# Fitting a nanobody to the helices of bacteriohemerythrin

How does a protein grip a surface that is both greasy and charged? This helical site on bacteriohemerythrin mixes hydrophobic side chains with glutamates and lysine. A binder must cover the former without burying the latter unpartnered.

Target: MLKHNLYIIWKSDNELGIPVVDEQHRAIISVINTLHYFTIHNMGKEVLESILITLKEYTKYHFMLEENVMEMEGYPDFDHHQKLHNQLAIKMKQISSKIKIEHDPGELLKFLRDWWLNHICVEDRKYAEFINNKTGGV

Starting nanobody: QVQLQESGGGLVQAGGSLRLSCVASGRSVSRILSVWFRQAPGKERKFVAAIRRDTTYYAESVKGRFTISRDNAKNTVHLQMNSLKPEDTAVYYCHSFIYGASEDYWGKGTQVTVSS

All structures and binding outcomes here come from computation, and none has been measured. Residues are numbered sequentially along each chain, without an antibody numbering scheme. Each step mutates the template, the best design so far, which changes only when a variant is predicted to beat it.

## The binding loops on the helical face

Q: Is the predicted effect of Tyr57Asp/Asp104Phe on affinity positive, negative or null?

A: Strongly negative. In the template, Tyr57 of CDR2 rests on the target's Lys60, and Asp104 of CDR3 grazes its Val20. The variant has no reliable pose, so contacts cannot explain the loss.

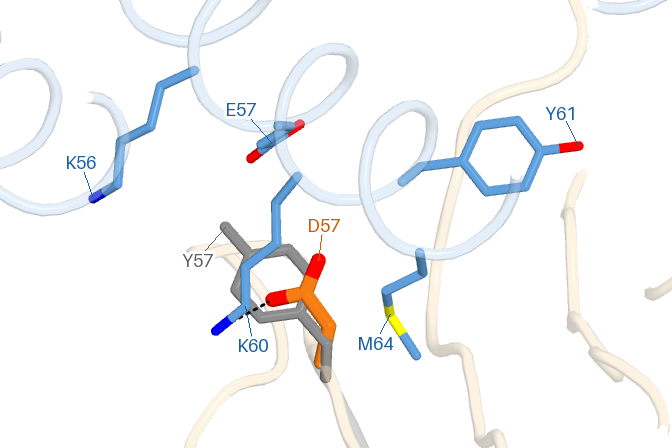
Tyr57Asp near target Glu57, Lys60 and Tyr61, with the old side chain gray, the new one orange and target residues blue. In every panel, a dashed line is a polar contact in that particular model; some don't hold up in repeat predictions, and the text doesn't count them.

Q: Should we expect Ala59Asn/Phe97Val to be a downgrade?

A: Yes, a steep one, with no convincing placement. Ala59 in CDR2 only brushes the target's Glu57, but Phe97 in CDR3 covers its Val20, Leu65 and Val69. Valine may be too small for that hydrophobic patch.

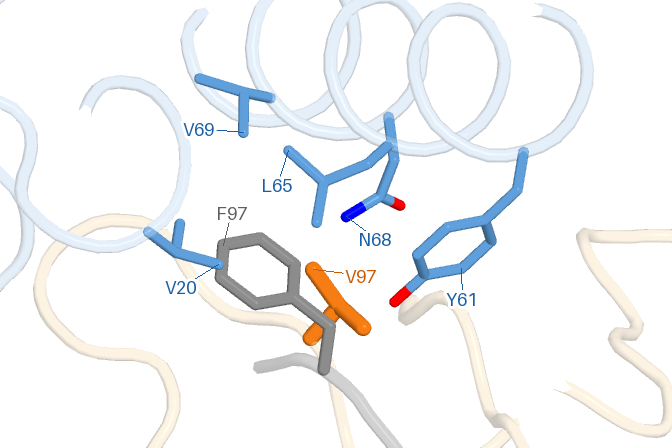
Phe97Val beside target Val20, Leu65 and Val69.

Q: Which way does predicted affinity move with Arg52Asn/Tyr99Phe?

A: Sharply downward, and the pose becomes uncertain. Arg52 in CDR2 hydrogen-bonds to target Asn68 and forms a salt bridge with Glu71, which neutral asparagine cannot do. Tyr99 in CDR3, lying against target Val69, Glu73 and Ile131, loses its hydroxyl. Either change could be responsible.

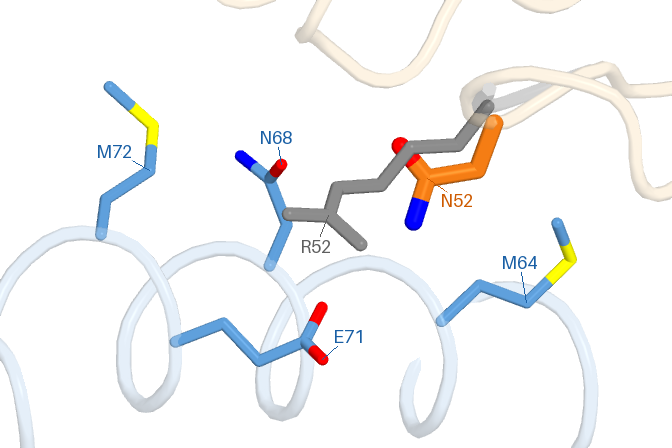
Arg52Asn, overlaid on the template's pose, near target Asn68 and Glu71.

Q: Would Leu33Phe/Tyr99Trp make the binder better?

A: Probably not; it looks far worse, with no dependable pose. Leu33 in CDR1 sits against target Met64 and Leu65. Both mutations enlarge side chains already in contact, so crowding is plausible.

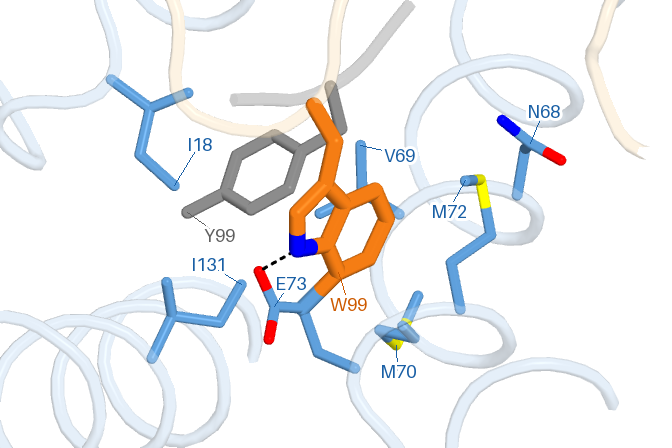
Tyr99Trp among target Val69, Met72, Glu73 and Ile131.

Q: Is Arg31Met/Arg52Phe predicted to bind better, worse or the same?

A: Much worse, and it cannot be placed with confidence. Arg31 in CDR1 only skims target Asn68 and Met72. The likelier cost is at binder position 52, where phenylalanine offers Glu71 no charge and Asn68 no hydrogen bond.

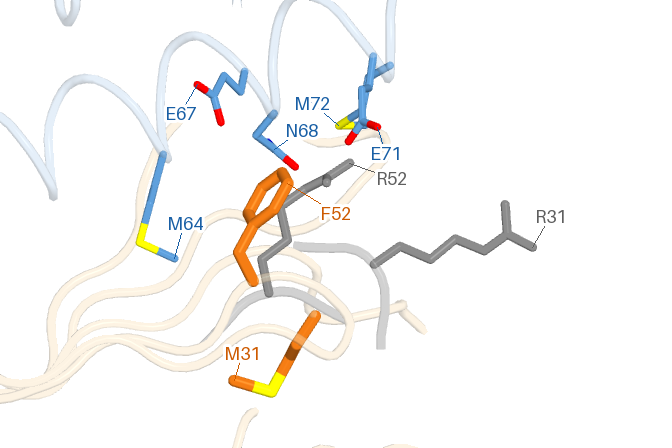
Arg31Met/Arg52Phe, overlaid on the template's pose, near target Asn68, Glu71 and Met72.

Q: Is the computed effect of Val35Trp/Phe97Leu positive, negative or null?

A: Heavily negative, leaving no trustworthy pose. The binder's Val35 touches target Tyr61, where tryptophan may not fit. Leucine keeps position 97 hydrophobic but gives up the broad ring over Val20, Leu65 and Val69.

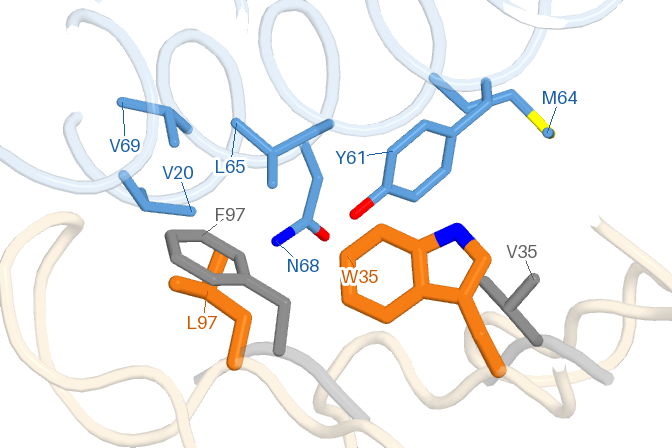
Val35Trp/Phe97Leu facing target Val20, Tyr61, Leu65 and Val69.

Q: Is Tyr57Pro/Tyr99Phe a predicted downgrade?

A: Yes, a large one, again without a clear pose. Proline removes the ring lying on target Lys60 and may distort CDR2. Tyr99Phe has now accompanied two failures, though never alone.

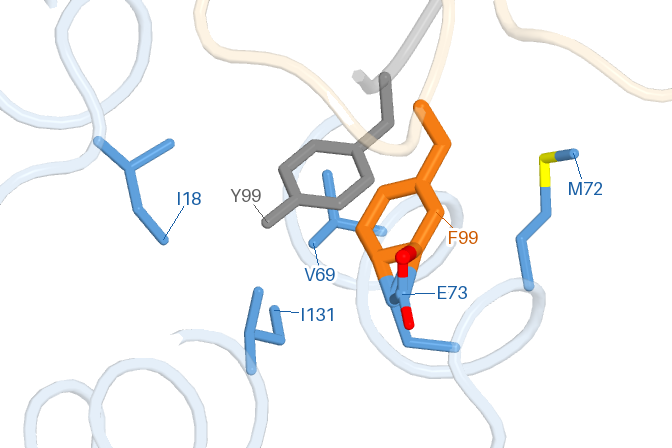
Tyr99Phe beside target Val69, Glu73 and Ile131.

## Around the target's charged residues

Q: Where does modelled affinity go with Arg31Lys/Arg52Lys?

A: Downward. The binder's Lys31 still grazes target Asn68 but no longer Met72. Lys52 keeps the salt bridge to Glu71 and packs against Asn68, but loses the hydrogen bond to it. Charge alone apparently does not replace arginine's branched, hydrogen-bonding tip.

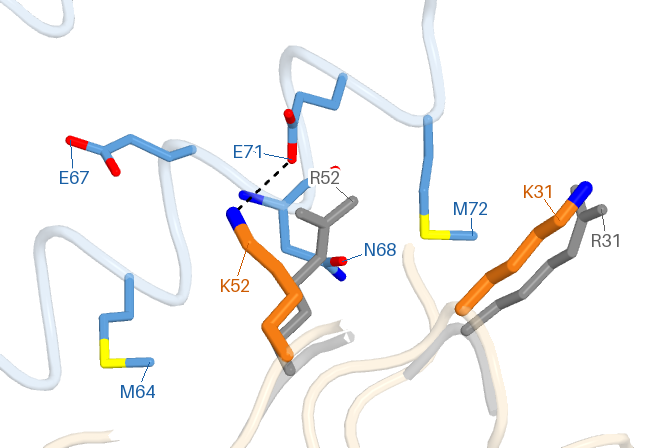
Arg31Lys/Arg52Lys near target Asn68, Glu71 and Met72.

Q: Would Tyr57Asp/Ile98Phe improve the binder?

A: Probably, yes, and it becomes the template. Asp57 lies against target Lys60, a suitable neighbour for an acid, and against Tyr61, whose backbone it hydrogen-bonds. Position 98 in CDR3 makes no steady contact before or after.

The pose shifts: the binder's Leu33 gains a backbone hydrogen bond to Asn68, and Arg52 reaches Met64 and the backbone of Glu67. Meanwhile its Phe37 leaves Tyr61, and Phe97 leaves Val20 and Val69. Tyr57Asp also appeared in the first step, so its company seems to matter.

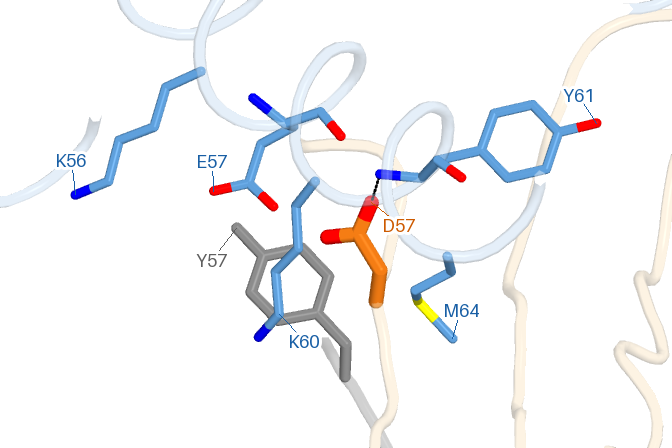
Tyr57Asp beside target Lys60, Tyr61 and Met64.

Q: Is Arg53Pro/Gly100Arg expected to bind better, worse or the same?

A: Better, so both mutations are kept. Proline in CDR2 gives up a salt bridge to target Glu71. In CDR3, where glycine hardly reached the target, Arg100 forms one with Glu73, despite the like charge of target Lys134 nearby.

The binder shifts again. Its Arg31 gains a backbone hydrogen bond to Asn68, Phe37 returns to Tyr61 and Phe47 meets target Glu57, while Arg52, Thr56 and Asp57 lose hydrogen bonds involving backbone. The credit cannot be divided.

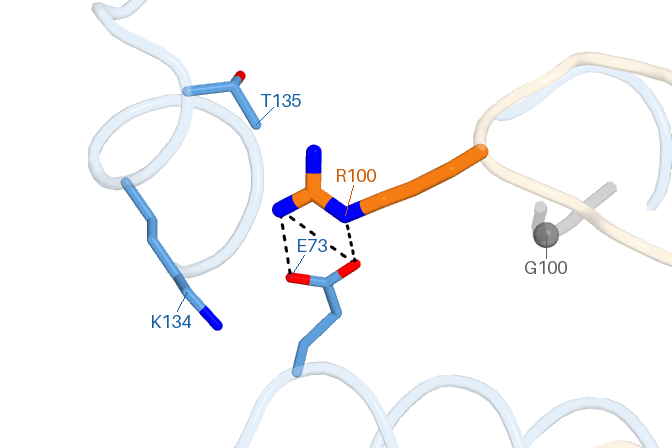
Gly100Arg near target Glu73 and Lys134, with the old binder overlaid on the new pose.

## The hydrophobic patch and its polar surroundings

Q: Is the predicted effect of Arg31Ile/Phe97Ala positive, negative or null?

A: Very negative, with no credible pose. The binder's Arg31 bonds to Asn68 through backbone, which isoleucine could in principle preserve. Alanine, however, removes the ring covering target Val20 and Leu65, the more obvious suspect.

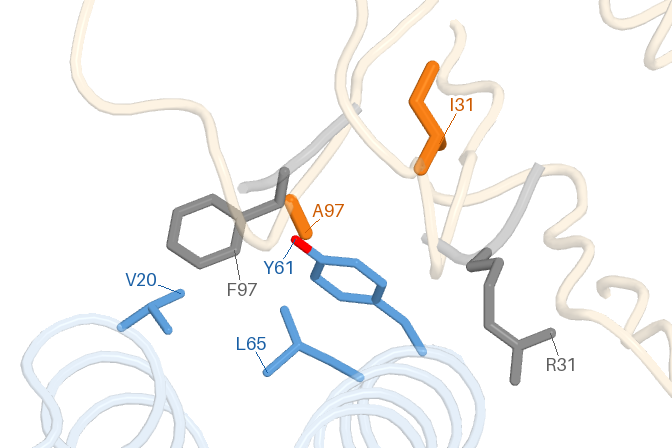
Arg31Ile/Phe97Ala, overlaid on the template's pose, with target Val20, Tyr61 and Leu65.

Q: Should Pro53Arg/Asp57Phe count as a computed downgrade?

A: Yes. Arg53 recovers its salt bridge with target Glu71, but the template's Asp57 has by now formed one with Lys60. Phe57 can only pack there, touching target Lys60 and Glu57. The binder's Arg31 and Tyr58 also lose backbone hydrogen bonds. Restoring one attractive contact does not guarantee a better interface.

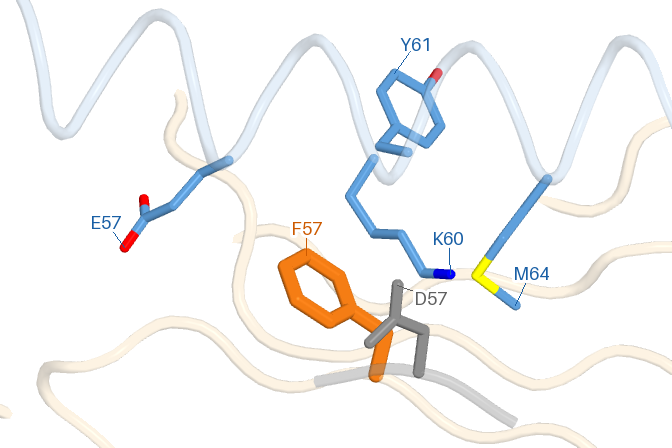
Asp57Phe against target Glu57, Lys60 and Met64.

Q: Which way does predicted affinity move with Ser102Gly/Asp104Phe?

A: Upward, giving a new template. Neither CDR3 position held a steady contact, and Gly102 still has none. Phe104 now covers target Val20 and Leu65, which plausibly suit a ring better than a carboxylate. The binder's His95 regains a hydrogen bond to Tyr61, Pro53 settles on Glu71 and Phe47 moves onto Met64, while Ile32 leaves Met72.

Both mutations of the failed first step are now in the template, a lesson in how much context matters.

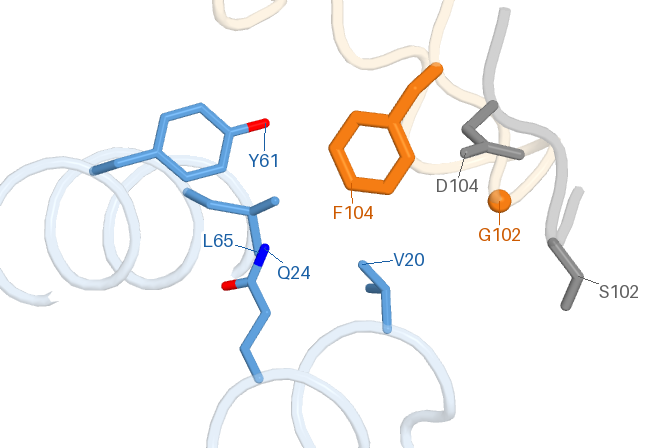
Ser102Gly/Asp104Phe near target Val20, Gln24 and Leu65.

Q: Would Arg31Gly/Arg52His make a better binder?

A: Probably not; it looks much worse. Gly31 keeps the backbone bond to target Asn68, and His52 touches the same residues as arginine. But salt bridges to Glu67 and Glu71 become ordinary hydrogen bonds, suggesting that this acidic pair prefers a full positive charge. Glycine may also loosen CDR1.

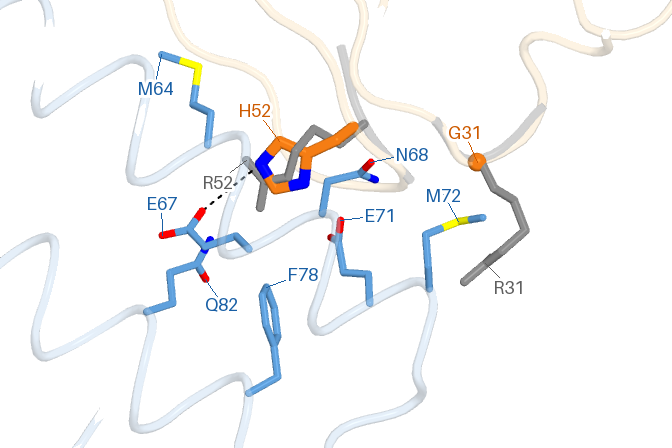
Arg31Gly/Arg52His near target Glu67, Asn68 and Glu71.

Q: Does Arg31Leu/Phe104Asp bind better, worse or the same in the model?

A: Far worse, with no settled pose. Aspartate returns a charge to the position covering target Val20 and Leu65. That supports a role for Phe104, though replacing Arg31, bonded to Asn68, may contribute.

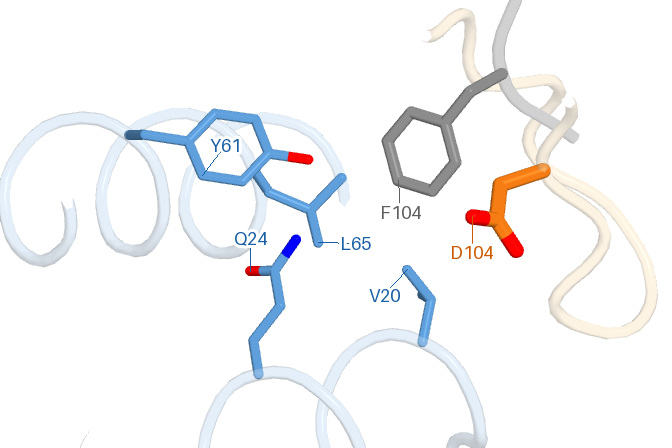
Phe104Asp beside target Val20, Tyr61 and Leu65.

Q: Is the expected effect of Ala50Glu/Tyr99His positive, negative or null?

A: Deeply negative, and the placement is unreliable. Ala50 in CDR2 sits against target Met64, an awkward spot for a larger, charged group. Tyr99 now rests on Val69, Met72 and Glu73 and hydrogen-bonds to Glu73; histidine may be too short to do both.

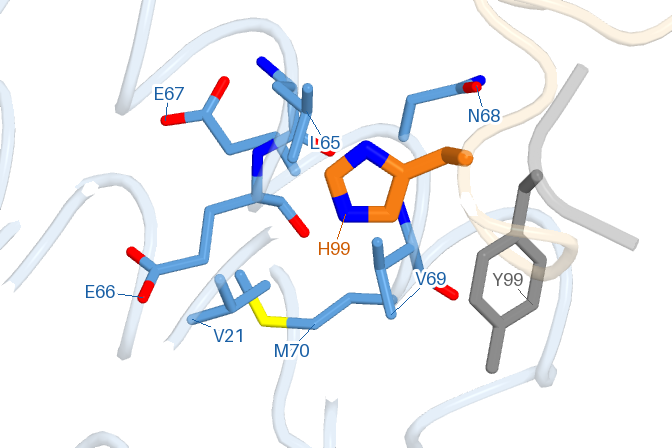
Tyr99His, overlaid on the template's pose, near target Leu65, Asn68 and Val69.

Q: Is Asp57Gln/Tyr99Lys predicted to be a downgrade?

A: Yes, a severe one, without a believable pose. Glutamine cannot keep the salt bridge to target Lys60. Lysine might pair with Glu73, but it lacks the ring that covers Val69 and Met72.

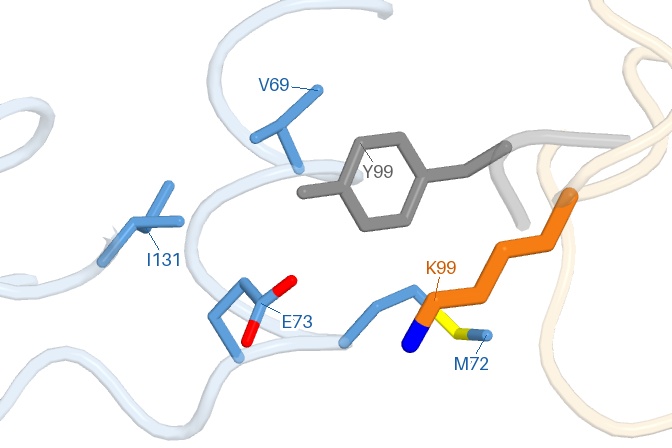
Asp57Gln/Tyr99Lys shown at Tyr99Lys only, overlaid on the template's pose, near target Val69, Met72 and Glu73.

## The whole interface

The best design carries Arg53Pro/Tyr57Asp/Ile98Phe/Gly100Arg/Ser102Gly/Asp104Phe. It is predicted to bind far better than the start, with a confidently modelled interface.

Its sequence: QVQLQESGGGLVQAGGSLRLSCVASGRSVSRILSVWFRQAPGKERKFVAAIRPDTTDYAESVKGRFTISRDNAKNTVHLQMNSLKPEDTAVYYCHSFFYRAGEFYWGKGTQVTVSS

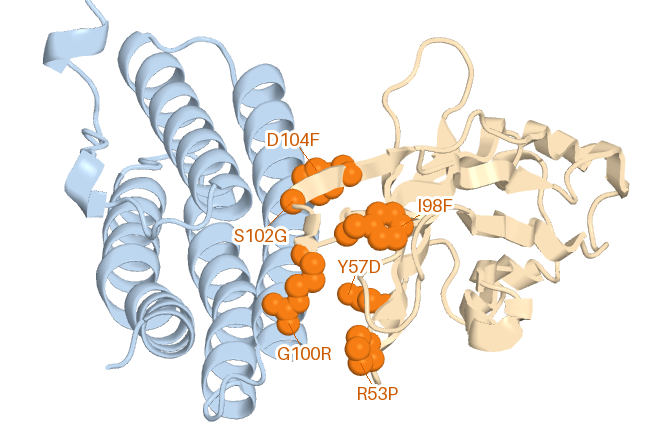
The final complex, with the target pale blue, the binder pale orange and side chains that differ from the start as orange spheres.

What does this target want? Mutations came in pairs, so each preference is an inference. The predictions favor phenylalanines at binder positions 97 and 104 over target Val20 and Leu65, and tyrosine at 99, packing on Val69 and Met72 while bonding to Glu73. The binder's Leu33, Phe47 and small Ala50 cover Met64, and its Phe37 and His95 hold Tyr61.

Around this core they favor matched charges: the binder's Arg52 with Glu67 and Glu71, Asp57 with Lys60, Arg100 with Glu73, and Lys46 with target Glu57. CDR1 adds backbone hydrogen bonds to Asn68.

They argue against shrinking the binder's Phe97, replacing Arg52 or Tyr99 even with close relatives, adding bulk at 33 or 35, and placing acids at 50 or 104, against the target's hydrophobic surface.